# Antibody variants against a bacterial citrate lyase acyl carrier protein

Target sequence: MEIYNKGIAGTLESSDAMITVEPNESGIELYVDSVVMNVYGRQIKELILKTLATLEVAKAKVTVIDKGALECTLKARLECAVYRSCDASRKNIPWENI

Starting antibody Fv: VH: QVQLQESGPGLVKPSETLSLTCTVSGFGEDHVQWHWVRQAPGKGLEWLGVINNSERSYYNTPFTSRLTISVDTSKNQFSLKLSSVTAADTAVYYCARSYTYVIDHWGQGTLVTVSS VL: EIVLTQSPDFQSVTPKEKVTITCRASQSVYTFLHWYQQKPDQSPKLLIKHASTLLSGIPSRFSGSGSGTDFTLTINSLEAEDAATYYCQQSFDGPWTFGQGTKLEIK

Predicted complex (target, then binder):
Amino acid sequence: MEIYNKGIAGTLESSDAMITVEPNESGIELYVDSVVMNVYGRQIKELILKTLATLEVAKAKVTVIDKGALECTLKARLECAVYRSCDASRKNIPWENI
Amino acid sequence: QVQLQESGPGLVKPSETLSLTCTVSGFGEDHVQWHWVRQAPGKGLEWLGVINNSERSYYNTPFTSRLTISVDTSKNQFSLKLSSVTAADTAVYYCARSYTYVIDHWGQGTLVTVSS
Amino acid sequence: EIVLTQSPDFQSVTPKEKVTITCRASQSVYTFLHWYQQKPDQSPKLLIKHASTLLSGIPSRFSGSGSGTDFTLTINSLEAEDAATYYCQQSFDGPWTFGQGTKLEIK
């Protein structure tokens, strides 16, 4: 999938995470700020990187602000942010001519 | 611009506590973390630990029992306390900032000598 | 703990030559690998973040590559001012670790 726009999903509430996906020139840049102790730091990064690989995202800047989200929540928020950032139906190409 | 400056005693006696303060301009930026790193004379860099503005911290394994890193956002400062020091703790101590966990700014360093 | 092993430990080099420094991680750090330059009696300076992203203001003769366990810092045409010690550092998993350093001197 190609990242065209800034896509955001989630909240800064307890047990949630806010994930922002933006275009990047080269590769994946991942930024994680988590309230969860070091036990989750590596696991969160691996989950994010695996999910991006599954979605075939080769180039993105991903910012994760985690307030204690479960892995399933992190994955769902990331997927949503990616889809929102890839929405080519936003009216900017033939749709810009509309 | 972010600037960091270490301060504290340059000489500490064995078995006592090494105490340093880092004063920061530009302290209130989001997604920043505050680090201590040291370098023994003629040796490489050793990461000691990190703290964020929410007072969450992580210490390098050998230091978990001796090291305390604290942050005081009202003073734009963070600090290091290392207890029960020995000559092996003689080093240049650097404070540093990371943005989203990449260290991008360093203080000038301060030499702390542990000697009788 | 993730161990970073740099090679070489020391190299004496002629200006204008290409210099290559390697960093090998004991386990994958993906692209969470950064390069620092430390000149004598100075603080470290960030050169390259995330394996290959050159910081603003760093000369284009510096480049980085690699992912996973094997990383390279390249100085394409060495200048006299590049005489320094170079460190790799991983930020993938705590505790954060540095390589042992690579010292470059000018012949």

Our target is the acyl carrier protein of bacterial citrate lyase. The site spans a strand from Ile28 to Asp33, another bearing Thr63 and Ile65, a loop around Val35, and a helical stretch presenting Asn38, Arg42, Lys45, Glu46 and Leu49. Antibody residues are marked HC (heavy chain) or LC (light chain), and unmarked residues belong to the target. Numbering runs sequentially along each chain.

At the start, HC His31, HC Thr100 and HC Tyr101 lie against the strands, HC Arg56 meets the loop, and the light chain covers most of the helical face. All structures and binding outcomes here come from computation, and none from measurement. Each variant is made from and compared with the current lead, the best design up to that point.

## LC F32Y

Can you say whether LC F32Y, in CDR-L1, raises binding?

Result: It doesn't; predicted binding falls, and the starting design remains the current lead.

LC Phe32 rests against Leu30 and Lys45. Tyrosine adds only a hydroxyl, which may be hard to accommodate there, but the variant cannot be placed reliably on the target, so its contacts offer no explanation.

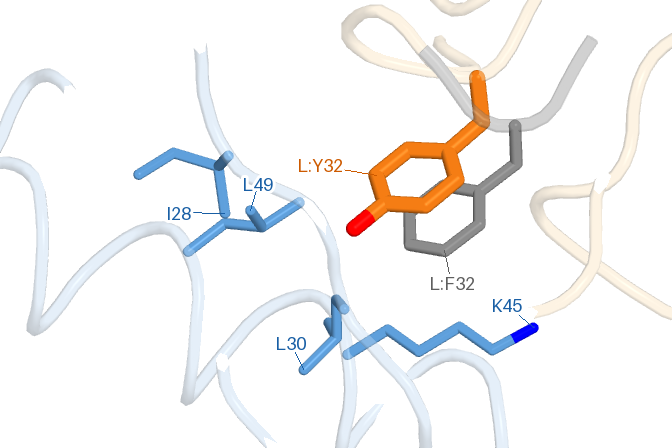
LC F32Y near Ile28, Leu30, Lys45 and Leu49, with the old side chain gray, the new one orange and target residues blue. These views use one predicted model apiece and draw its polar contacts as dashes; the discussion ignores those that don't recur across predictions.

## HC Y101D

After HC Y101D, in CDR-H3, how well does this antibody bind?

Result: Far better than before, by prediction. This becomes the current lead.

HC Tyr101 lies against Val32 and Asp33, whereas the aspartate only grazes Glu29 and Leu30. The antibody shifts: HC His31 moves from Ile65 to Tyr31 and Thr63, and HC Gln33 also reaches Tyr31. Since the aspartate touches so little, removing the bulky ring may be letting its neighbors settle better.

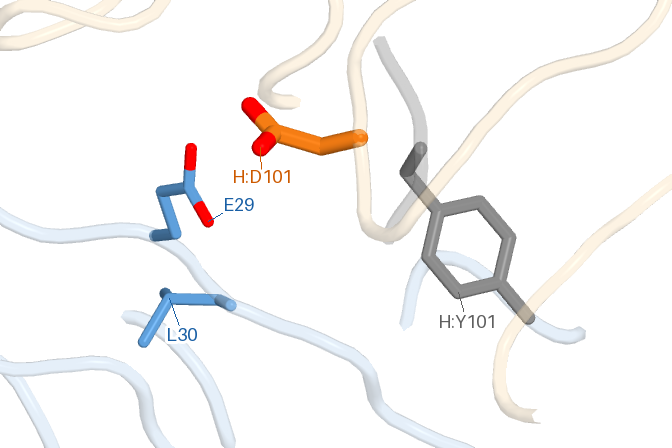
HC Y101D near Glu29 and Leu30, with the old binder laid onto the new pose.

## HC Y58D and LC F32E

Would we regret ordering HC Y58D, in CDR-H2, together with LC F32E?

Result: Probably; modelled binding gets worse, so neither is kept.

HC Tyr58 leans on Asn38, and LC Phe32 now sits against Leu30 and Leu49. Both acidic replacements make only glancing contact, and the LC Phe92 backbone loses its hydrogen bond to Lys45. A carboxylate is a poor partner for leucines, though either mutation could be responsible.

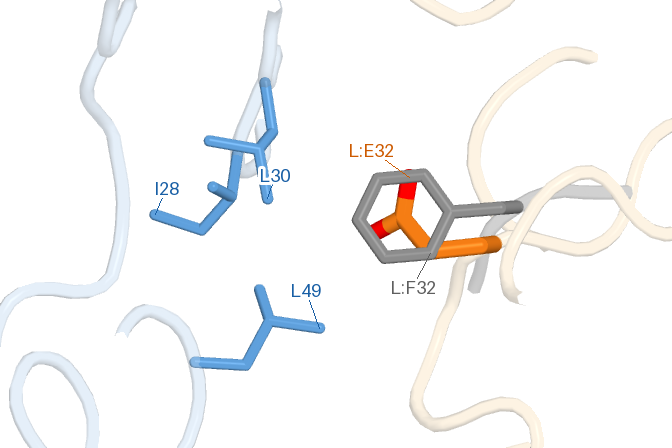
LC F32E near Ile28, Leu30 and Leu49.

## LC G94L

Would LC G94L, in CDR-L3, compromise the antibody's hold on the target?

Result: Unlikely; the hold is predicted to tighten, and the mutation joins the current lead.

LC Gly94 only brushes Tyr40, while leucine reaches Met37. Adding a nonpolar contact with methionine plausibly explains the gain in this pose.

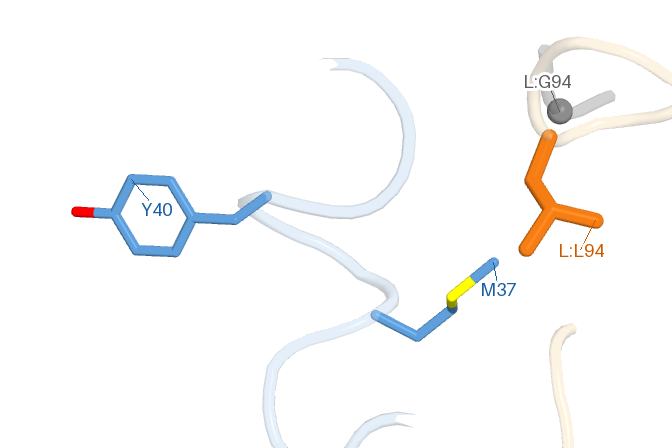
LC G94L near Met37 and Tyr40.

## LC Y30V

Does LC Y30V, in CDR-L1, raise binding?

Result: It doesn't; computed binding drops sharply, and the tyrosine stays.

LC Tyr30 covers Glu46 and Leu49 and hydrogen-bonds to Glu46. Valine has no hydroxyl and scarcely reaches Leu49, and LC Leu94 also loses Met37. The position seems to need the reach of a large side chain.

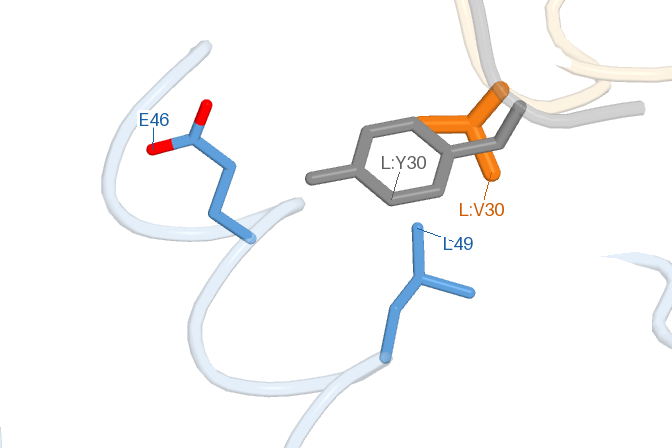
LC Y30V near Glu46 and Leu49.

## HC H31G

How well does the antibody bind after HC H31G, in CDR-H1?

Result: It is expected to bind about as well as before. The current lead keeps its histidine.

Glycine gives up the packing of HC His31 against Tyr31 and Thr63. Meanwhile, HC Asn52 gains a hydrogen bond to Tyr31, which may offset the loss.

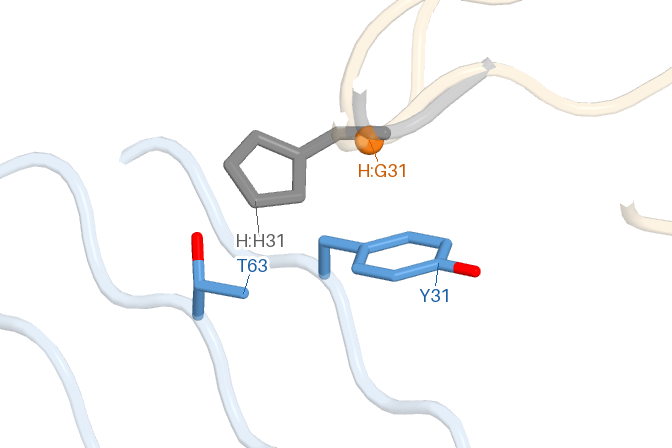
HC H31G near the target's Tyr31 and Thr63.

## HC R56N

Is HC R56N, in CDR-H2, a mutation we would regret ordering?

Result: Probably; predicted binding gets much worse, and we leave it behind.

HC Arg56 stretches along Asp33, Ser34 and Val35, forming a salt bridge with Asp33 and a hydrogen bond to the Ser34 backbone. Short, neutral asparagine merely skims Val35 and Val36. Arginine's contacts apparently outweigh its closeness to the positive Lys67.

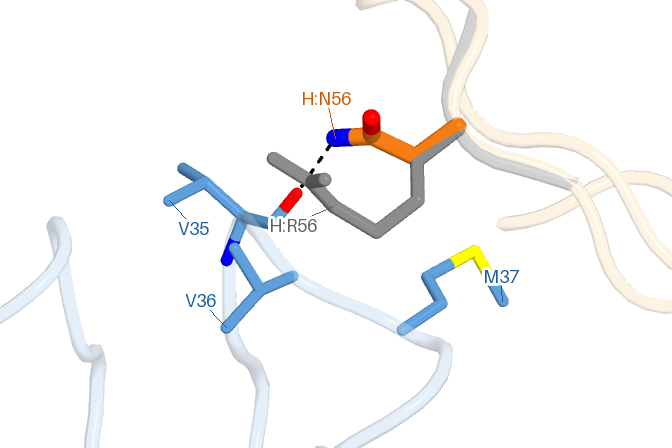
HC R56N near Val35, Val36 and Met37, with the old binder laid onto the new pose.

## HC R56Y and LC F92Y

Would HC R56Y, paired with LC F92Y in CDR-L3, compromise the hold?

Result: Yes, it is predicted to weaken severely. The current lead stands.

In a shifted pose, HC Tyr56 touches Val36 and bonds through its backbone to Asn38, but the Asp33 salt bridge is gone. LC Tyr92 keeps phenylalanine's packing against Arg42 and Lys45, trading the backbone bond to Lys45 for a hydrogen bond to Glu46. Losing the arginine could account for the drop, so we cannot judge LC F92Y separately.

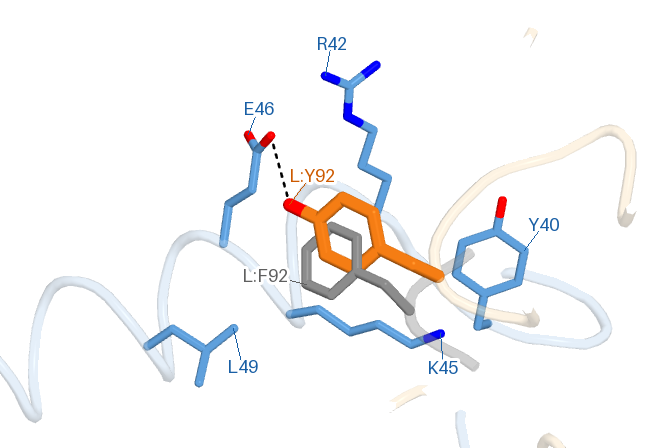
LC F92Y near Tyr40, Arg42, Lys45, Glu46 and Leu49.

## HC D101N

Can you say whether HC D101N raises binding?

Result: It doesn't; it lowers modelled binding, so the aspartate stays.

HC Asp101 sits close to another negative charge, Glu29. Asparagine removes that repulsion and hydrogen-bonds to the Leu30 backbone, both of which look helpful. The local contacts therefore don't explain the result, although the loss of contact between LC Leu94 and Met37 may contribute.

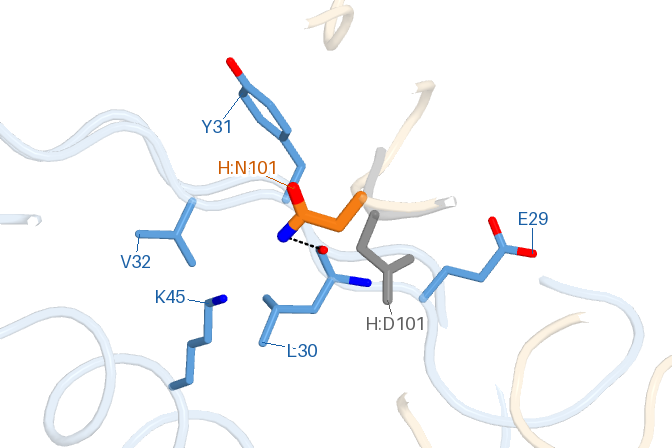
HC D101N near Glu29, Leu30, Tyr31, Val32 and Lys45.

## HC R56Y and LC F32L

After HC R56Y and LC F32L, how well does the antibody bind?

Result: Far less well, according to the prediction. Neither is carried forward.

HC Tyr56 lacks arginine's salt bridge and hydrogen bond, and hardly meets Asp33 or Val35. LC Leu32 only grazes Ile28 and Leu49, where phenylalanine sits firmly against Leu30 and Leu49. New contacts from LC Thr53 to Ser26 evidently fail to compensate, and we cannot divide the cost between the mutations.

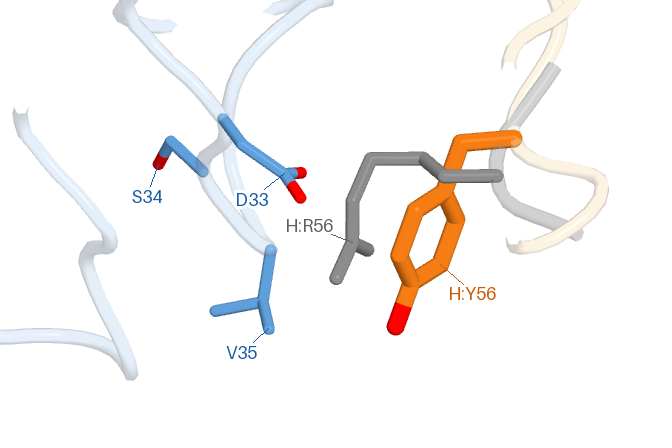
HC R56Y near Asp33, Ser34 and Val35.

## HC R56F

Would we regret ordering HC R56F on its own?

Result: Probably; computed binding is much poorer, and the current lead is unchanged.

Phenylalanine makes only faint contact with Val35 and Asn38. The antibody shifts, moving HC His31 from Tyr31 and Thr63 to Asp33 and Ile65. Since neither a polar amide nor a large ring replaces arginine, its combination of reach and positive charge likely matters.

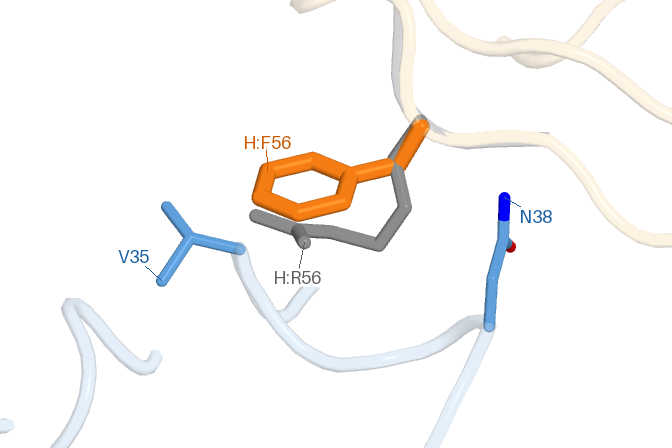
HC R56F near Val35 and Asn38, with the old binder laid onto the new pose.

## HC Y58S and HC T100F

Would HC Y58S, with HC T100F in CDR-H3, loosen the antibody's hold?

Result: Unlikely; the modelled hold tightens, and both enter the current lead.

HC Thr100 touches Glu29 and Tyr31, hydrogen-bonding to the former. Phenylalanine exchanges this for broad packing across Tyr31, Val32, Asp33 and Thr63. HC Ser58 largely releases Asn38, but the pose shifts: the HC Ser57 backbone now bonds to Asn38, and HC His31 moves to Asp33 and Ile65. Wider coverage of the strands is a plausible cause, though neither mutation is tested alone.

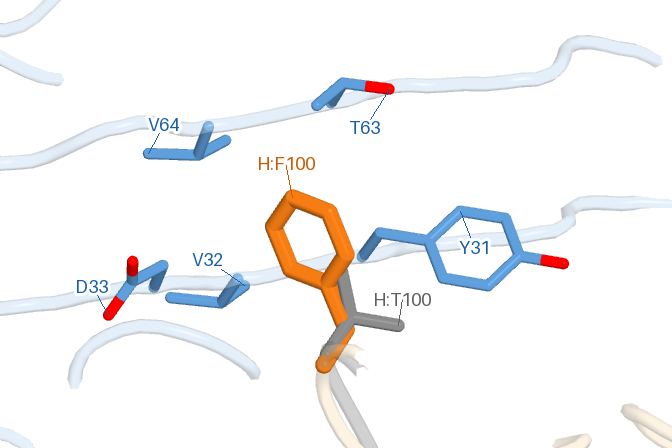
HC T100F near Tyr31, Val32, Asp33, Thr63 and Val64, with the old binder laid onto the new pose.

## LC F92E

Does LC F92E raise binding?

Result: It doesn't; predicted binding falls steeply, so we keep the phenylalanine.

LC Phe92 lies across Arg42, Lys45 and Glu46. Glutamate keeps the backbone bond to Lys45 and adds a salt bridge with Arg42, but it packs only against Arg42 and brings its charge near Glu46. The pose also shifts, and HC Phe100 loses Val32. Charged residues have nonpolar stems, and this patch seems to prefer a ring covering them.

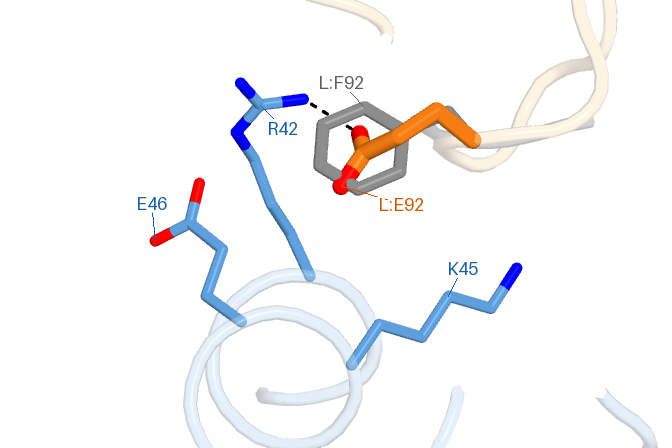
LC F92E near Arg42, Lys45 and Glu46.

## HC S57T and LC L94N

How well does the antibody bind after HC S57T, in CDR-H2, and LC L94N?

Result: About as well as before, by prediction. Neither is adopted.

HC Thr57 loses serine's backbone bond to Asn38, and LC Asn94 makes no lasting contact. In the current lead, LC Leu94 has already left Met37 and only brushes Asn38, which may be why it can be replaced.

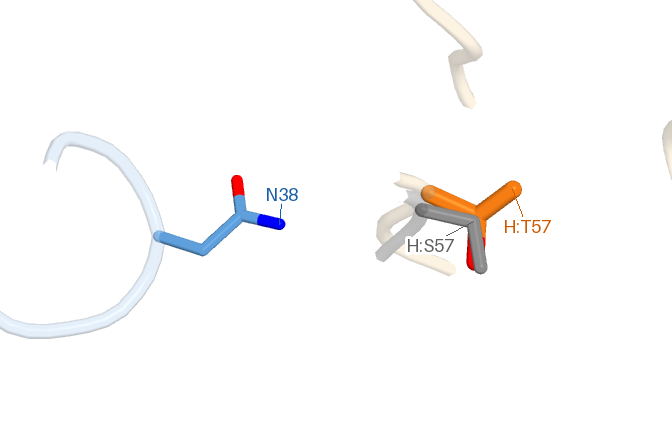
HC S57T near Asn38.

## HC H31G and LC Y30H

Is HC H31G plus LC Y30H an order we would regret?

Result: Probably; expected binding is far worse, and the current lead stays.

Glycine removes the packing of HC His31 against Asp33 and Ile65, along with its hydrogen bond to Asp33. LC His30 still meets Leu49, as tyrosine does. HC H31G is neutral in the earlier pose, but that histidine now has different partners and may matter more. The smaller, more polar ring at LC 30 could equally be the cause.

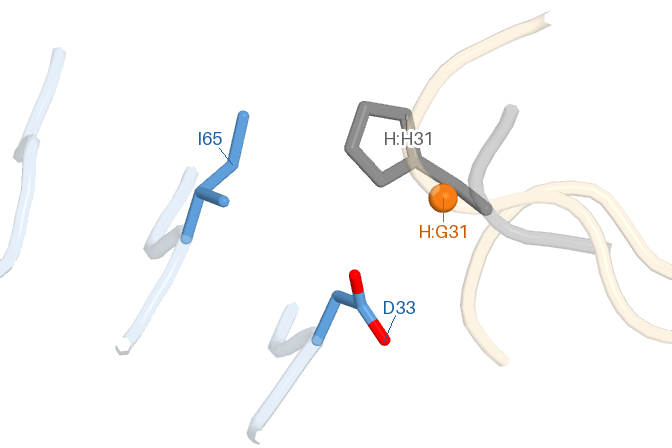
HC H31G near Asp33 and Ile65.

## HC S57L and LC T53K

Would HC S57L, with LC T53K in CDR-L2, compromise the hold?

Result: Unlikely; the predicted hold stays about the same, and neither is kept.

HC Leu57 preserves the backbone bond to Asn38. LC Lys53 replaces threonine's hydrogen bond to Glu29 with a salt bridge and also bonds to Asn24. These additions bring no clear net gain, perhaps because charged groups must shed water to pair.

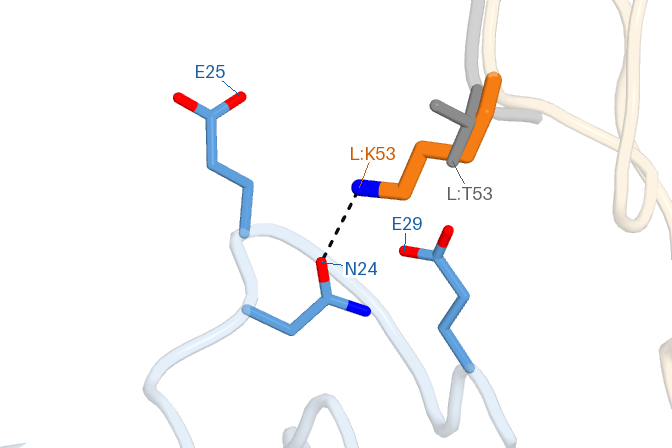
LC T53K near Asn24, Glu25 and Glu29.

## The overall best design

Final sequence: VH: QVQLQESGPGLVKPSETLSLTCTVSGFGEDHVQWHWVRQAPGKGLEWLGVINNSERSSYNTPFTSRLTISVDTSKNQFSLKLSSVTAADTAVYYCARSYFDVIDHWGQGTLVTVSS VL: EIVLTQSPDFQSVTPKEKVTITCRASQSVYTFLHWYQQKPDQSPKLLIKHASTLLSGIPSRFSGSGSGTDFTLTINSLEAEDAATYYCQQSFDLPWTFGQGTKLEIK

This design carries HC Y58S, HC T100F, HC Y101D and LC G94L. It is predicted to bind far better than the start, and its interface is modelled with confidence.

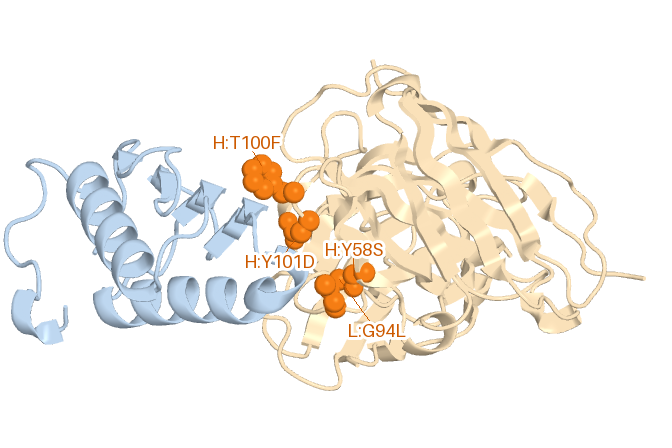
The whole final complex, with the target pale blue, the binder pale orange and side chains that differ from the start as orange spheres.

## What does this target want from a binder?

On the helical face, the predictions favor aromatic rings: LC Tyr30 on Leu49, LC Phe32 against Leu30 and Lys45, and LC Phe92 across Arg42, Lys45 and Glu46. Backbone bonds from LC Ser91 and LC Phe92 to Lys45 accompany them, as does a salt bridge from LC Asp93 to Arg42.

On the strands and loop, they favor arginine at HC 56, aspartate over tyrosine or asparagine at HC 101, and phenylalanine at HC 100 paired with serine at HC 58. HC His31 is worth retaining where it bonds to Asp33. Leucine at LC 94 appears useful when it reaches Met37, but in the final pose that position, HC 57 and LC 53 tolerate the paired mutations tried.

The predictions argue against replacing HC Arg56, shrinking LC Tyr30, adding a hydroxyl to LC Phe32 or putting an acid in place of the light chain's contact rings. They generally favor keeping broad packing over trading it for one more polar bond.